User: My target is a HIT domain-containing protein: MADCALCTPTPQDLLWQDDFCRVVLLHDADYPAYCRVELLAHVKEMTDLPPADRARTMKVVFAVETAVREVIQPDKINLASLGNKTPHMHWHVLPRFESDRHFPNSHWGEPVRDSEVQPLSTAIRDQLQKVVAERVECALKG

My starting design is a 66-residue minibinder: SEDRRLRRKYLAEQDAALDRLEEAGRPNAARRYRRIVKALKKTLTVEQLAELAEVFEEQVERARRQ

Computed backbone of the complex, before any changes:
Amino acid sequence: MADCALCTPTPQDLLWQDDFCRVVLLHDADYPAYCRVELLAHVKEMTDLPPADRARTMKVVFAVETAVREVIQPDKINLASLGNKTPHMHWHVLPRFESDRHFPNSHWGEPVRDSEVQPLSTAIRDQLQKVVAERVECALKG
Amino acid sequence: SEDRRLRRKYLAEQDAALDRLEEAGRPNAARRYRRIVKALKKTLTVEQLAELAEVFEEQVERARRQ
Repeated sequence: MADCALCTPTPQDLLWQDDFCRVVLLHDADYPAYCRVELLAHVKEMTDLPPADRARTMKVVFAVETAVREVIQPDKINLASLGNKTPHMHWHVLPRFESDRHFPNSHWGEPVRDSEVQPLSTAIRDQLQKVVAERVECALKG
Repeated sequence: SEDRRLRRKYLAEQDAALDRLEEAGRPNAARRYRRIVKALKKTLTVEQLAELAEVFEEQVERARRQ
């Protein structure tokens, strides 16, 4: 058991999970529909995975992006995998709006405006979960 | 027809609340919500549409206090 937060995660808003990875909703104060795809196994780099698992990971990432686009209607999606602080493979799926706190800059940088905080309602969160599950399951079966 | 009537009612309540949200100084939030509603109005249940109307009213009240 490693001292990795993603190996033994605290309670979280789980949108979907199988025996390989999970999709979580972060409820970030500035980016409430911010999702993450996290591998269950402690794998440092995408290229440490067998090619089939690399493809499986990206199928999930793209399905989550598709679902977030359908439900949240963002101006842009940002996809990123960094992992400098937590070297356990995960992908950020972040909906961006031109009015968001950092646009057009990375959300990891300095804010350029005040955020209009908009927490996800239960209705929107439940619809996002439904669409994420549908898109991921479809992508993995095809 | 009751389902269709209720959907029209709650969508109208949502639209009115989002107009008020814009007037309360949250035009970007109102615009984002309108895009979401437009995308989801046919897939959400009547109960979920009612919830959104209530949520939008709460956002209006919050914006007026700030």

How does it sit on the target?

Model: Mainly through its second and third helices. Binder Ile36, Leu40 and Leu52 cover a hydrophobic patch formed by target Val71, Ile72, Ala123 and Ile124. Around it, binder Asn28 and Ala29 hydrogen-bond to target Glu116, binder Arg32 reaches target Phe97 and Ser99, and binder Arg35 pairs with target Asp75. These structures and all changes in binding are predictions, not measurements.

User: What does L44F do?

Model: Binder Leu44, in the loop between those helices, rests against target Gln127. The mutation is expected to enhance affinity, and this mutant becomes the incumbent, the design that further mutations build on. Phe44 reaches target Ala123 and Ile124 as well, while binder Gln48 and the Thr43 backbone gain hydrogen bonds to target Gln127. The larger ring probably covers more of the hydrophobic patch.

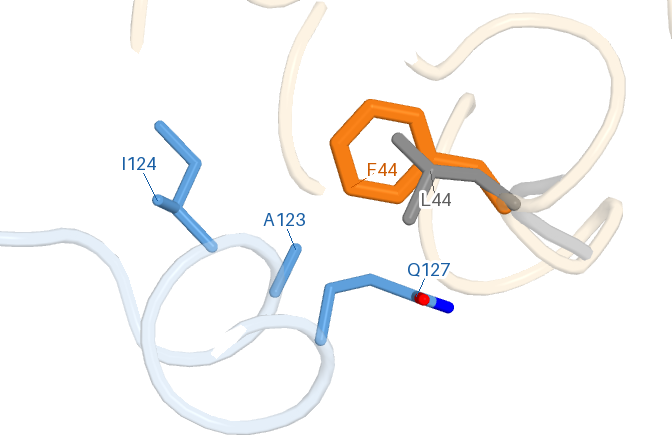
L44F beside target Ala123, Ile124 and Gln127, with the old side chain gray, the new one orange and target residues blue. These views use one predicted model apiece and draw its polar contacts as dashes; the text counts only contacts that most of the models share.

User: And R35D?

Model: Binder Arg35, on helix 2, lies against target Gln73, hydrogen-bonds to its backbone and forms a salt bridge with target Asp75. Aspartate is expected to reduce affinity sharply, so the incumbent stays. Only the Gln73 packing survives, and the short acidic side chain likely repels Asp75.

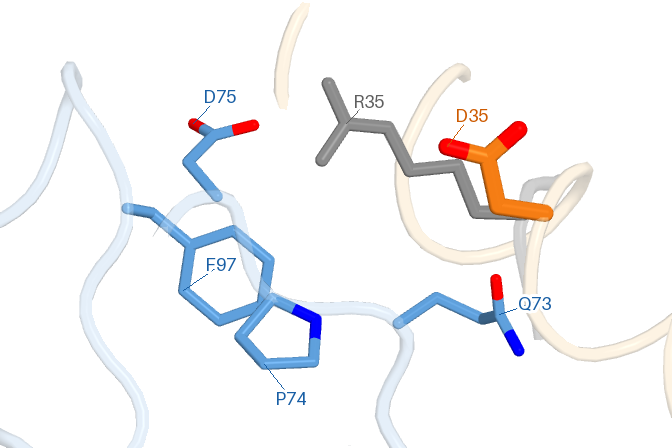
R35D with target Gln73, Pro74, Asp75 and Phe97.

User: What about D3E?

Model: Binder Asp3, on helix 1, has no lasting contact with the target. Expected affinity is essentially unchanged, and Asp3 stays. Glutamate keeps the charge and finds no partner either.

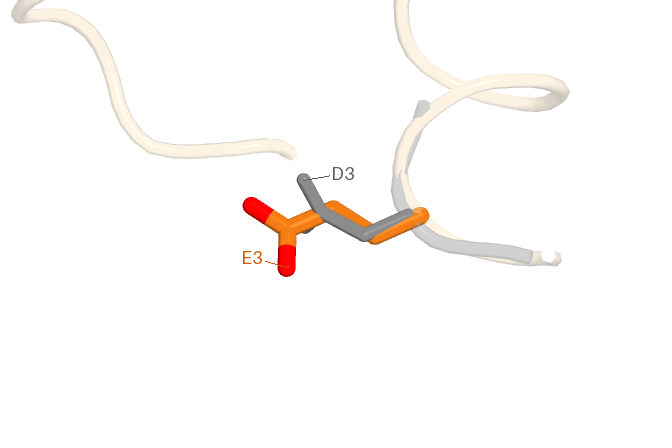
D3E, with no target residue near enough to draw.

User: How does P27N fare?

Model: Binder Pro27 begins helix 2 and grazes target Glu116. The mutant is expected to bind about as well as the incumbent and is not kept. Asparagine makes the same glancing contact, which seems to matter little.

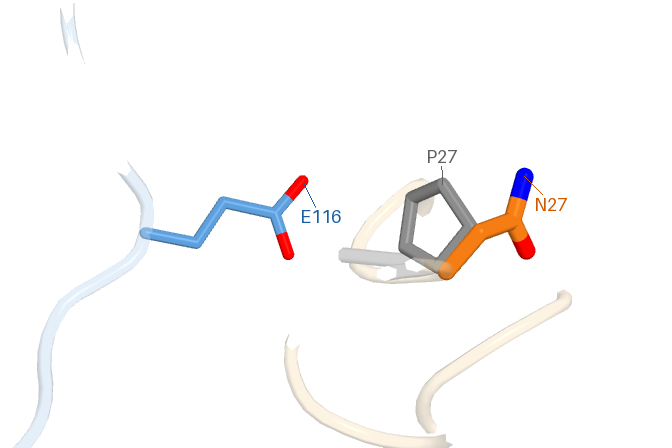
P27N beside target Glu116.

User: What if I36V, A39Q and T43Y come together?

Model: All lie on binder helix 2. Ile36 sits against target Ile72 and Ile124, Ala39 meets target Gln73, and the Thr43 backbone hydrogen-bonds to target Gln127. The combination is expected to reduce affinity greatly and is dropped. No reliable bound arrangement emerges. Valine may underfill the patch, or the larger residues may crowd it, but their effects cannot be separated.

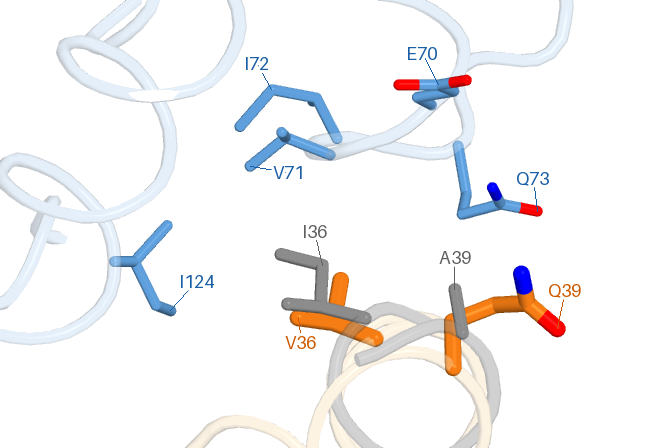
I36V and A39Q with target Glu70, Val71, Ile72, Gln73 and Ile124.

User: And T43A alone?

Model: Binder Thr43 contacts target Gln127 through its backbone. Alanine is expected to enhance affinity, so it joins Phe44 in the incumbent. The hydrogen bond persists, leaving the gain unexplained by contacts. Alanine's preference for helices may steady the end of helix 2.

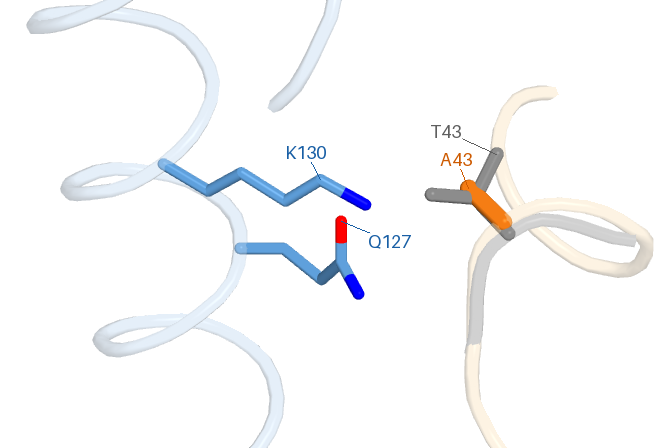
T43A with target Gln127 and Lys130.

User: What happens with E22A?

Model: Binder Glu22, on helix 1, does not engage the target. No appreciable change in affinity is expected, and the incumbent stands. Ala22 makes no contact either. Target Glu116 loses a salt bridge with binder Arg26 and gains a hydrogen bond from binder Asn28, perhaps an even trade.

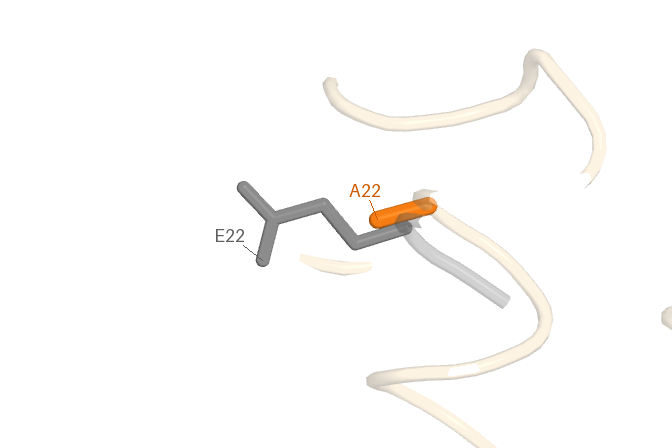
E22A, with no target residue close enough to show.

User: What about K38N?

Model: Binder Lys38 is on helix 2 but has no steady target partner. Predicted affinity holds level, so lysine stays. Asparagine also lacks a partner. The bridge from binder Arg26 to target Glu116 disappears again, suggesting that it contributes little.

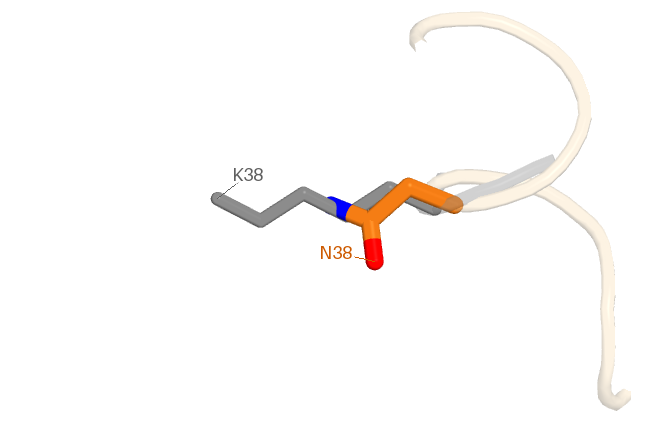
K38N, with no target residue within drawing range.

User: What does Y33E do?

Model: Binder Tyr33, on helix 2, leans on target Ile124 in the incumbent. A large reduction in affinity is expected, and the mutant is set aside. It cannot be placed on the target with confidence. Replacing a ring with a charge beside a hydrophobic residue may be costly, at least in this version of the binder.

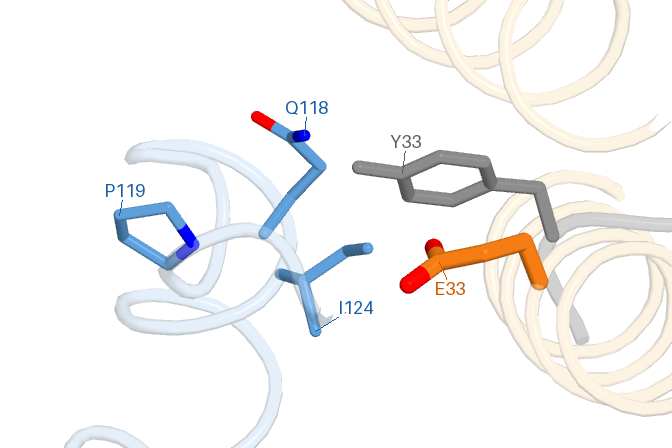
Y33E with target Gln118, Pro119 and Ile124.

User: And R35K?

Model: Binder Arg35 holds target Gln73 and Asp75. Lysine is expected to reduce affinity, so arginine remains. Lys35 still touches Gln73 but loses the hydrogen bond and salt bridge. Positive charge seems insufficient unless it reaches those partners.

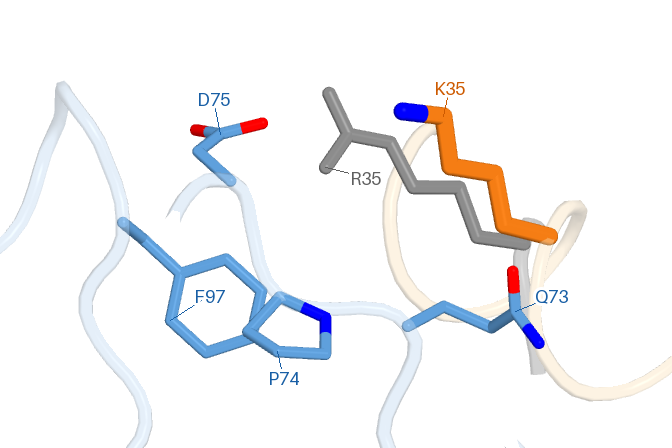
R35K with target Gln73, Pro74, Asp75 and Phe97.

User: How about D3E, K38N and F56Y together?

Model: None of binder Asp3, Lys38 and Phe56, the last on helix 3, steadily touches the target. This mutant is expected to reduce affinity sharply and is discarded. Tyr56 brushes target Ile124, binder Tyr33 loses its contact there, and binder Arg26 loses its salt bridge. Since the other two mutations are neutral individually, suspicion falls on F56Y, whose hydroxyl may disturb nearby packing.

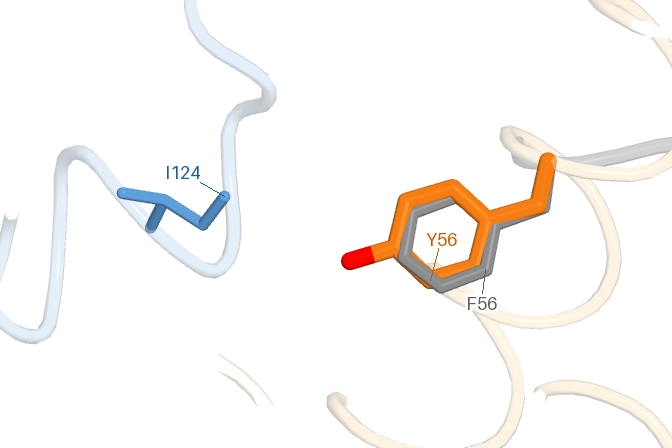
F56Y beside target Ile124.

User: What does D3E alone do on the current incumbent?

Model: Binder Asp3 still has no target partner. Once more, affinity is expected to stay much the same, and the mutation is left out. Glu3 also remains off the interface.

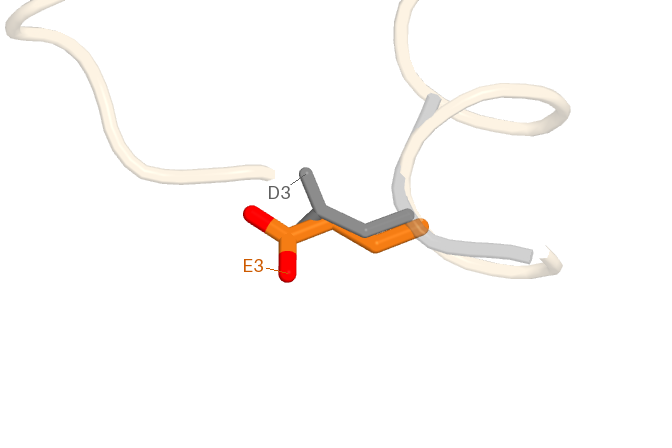
D3E, with no target residue close enough to appear.

User: What about combining E22A, Y33E and E54R?

Model: Binder Tyr33 rests on target Ile124, while binder Glu22 and Glu54, the latter on helix 3, make no steady contact. Together the mutations are expected to enhance affinity, and all three enter the incumbent.

Glu33 only skims target Gln118 and Ile124, and Ala22 and Arg54 stay off the target. Elsewhere, target Glu116 loses its bridge to binder Arg26 but gains a hydrogen bond from binder Asn28 and packing from binder Ala29. Binder Arg32 adds a hydrogen bond to the target Ser115 backbone.

Alone, E22A is neutral and Y33E is very unfavorable, while E54R is never isolated, so none can take the credit. Perhaps removing two acidic residues and adding an arginine makes a negative charge at position 33 tolerable.

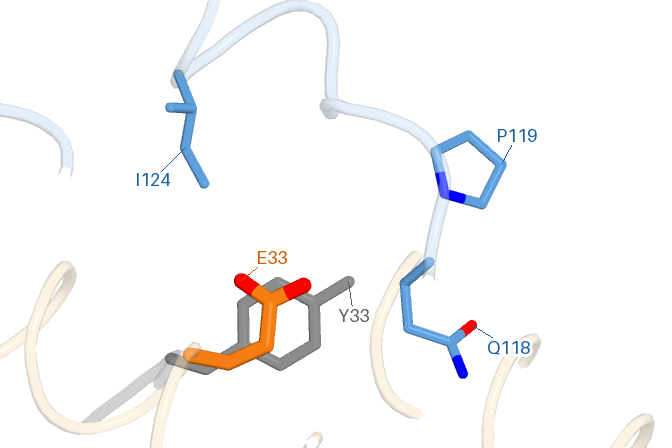
Y33E beside target Gln118, Pro119 and Ile124.

User: How does R35K behave in this background?

Model: Binder Arg35 has the same contacts with target Gln73 and Asp75 as before. This time expected affinity hardly moves, and the incumbent keeps arginine. Lysine now preserves the packing, hydrogen bond and salt bridge. Across the mutants at this position, keeping those polar contacts appears to be what counts.

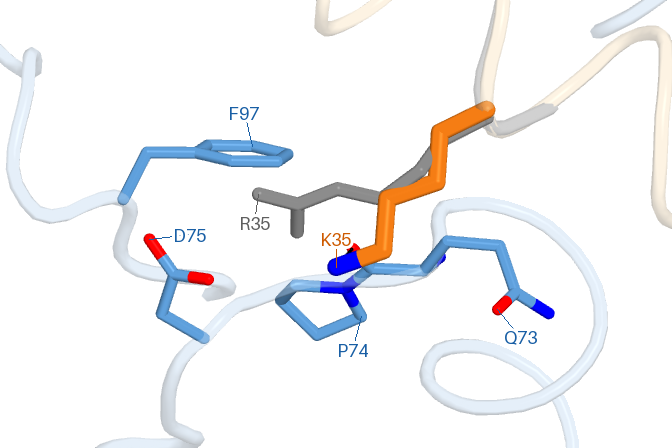
R35K beside target Gln73, Pro74, Asp75 and Phe97.

User: And N28S, A29S and E33Y together?

Model: Early in helix 2, binder Asn28 touches target Ser99, and both it and binder Ala29 pack against and hydrogen-bond to target Glu116. Binder Glu33 skims target Gln118 and Ile124. A steep reduction in affinity is expected, so the incumbent stands.

Tyr33 regains target Ile124, but Ser28 merely grazes target Ser99. Ser29 bonds to the target Glu116 backbone, while binder Arg32 loses its bonds to the backbone of target Ser115 and Glu116. The thinner polar network is a plausible cause, though no single mutation can be blamed.

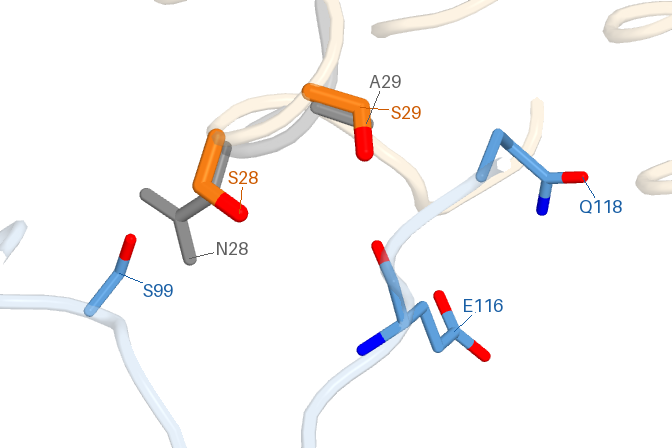
N28S and A29S with target Ser99, Glu116 and Gln118.

User: What does F56Y do by itself?

Model: Binder Phe56 has no steady target contact. Tyrosine is expected to reduce affinity greatly and is not adopted. With no trustworthy bound structure, contacts cannot explain why. Both mutants containing F56Y fare badly, suggesting that phenylalanine supports the binder's own packing, where a hydroxyl fits poorly.

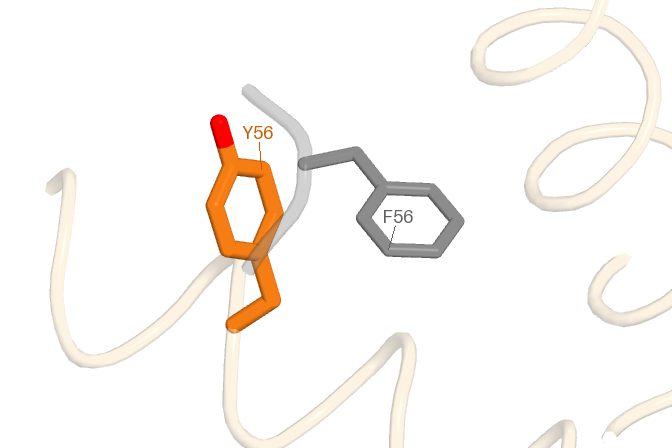
F56Y laid onto the earlier design's pose, with no target residue near enough to draw.

User: Which design comes out best overall?

Model: The incumbent carrying E22A, Y33E, T43A, L44F and E54R. Together these are expected to enhance affinity greatly over the start, and the interface is predicted with confidence.

Its sequence is: SEDRRLRRKYLAEQDAALDRLAEAGRPNAARRERRIVKALKKAFTVEQLAELARVFEEQVERARRQ

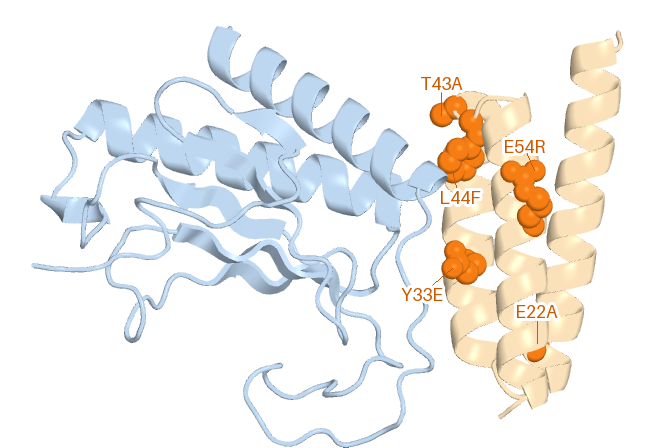
The final complex, with the target pale blue, the binder pale orange and side chains that differ from the start as orange spheres.

User: What does this target want from a binder?

Model: The predictions favor a hydrophobic center with polar contacts around it. Binder Ile36, Leu40, Phe44 and Leu52 cover target Val71, Ile72, Ala123 and Ile124, with an aromatic ring preferred to leucine at position 44 and a small alanine beside it at 43.

Binder position 35 does best with a long, positive side chain that reaches target Asp75 and the Gln73 backbone, which arginine does more dependably than lysine. The favored design also keeps binder Asn28, Ala29 and Arg32 hydrogen-bonding to the target loops around Ser99 and Glu116. Binder Gln48 bonds to target Gln127, and binder Glu51 to the backbone of target Thr122 and Ala123, though neither is tested by mutation.

The predictions disfavor aspartate at binder position 35, tyrosine at 56, and the combinations I36V/A39Q/T43Y and N28S/A29S/E33Y. Glutamate at 33 is favored only alongside E22A and E54R, so it is best avoided on its own.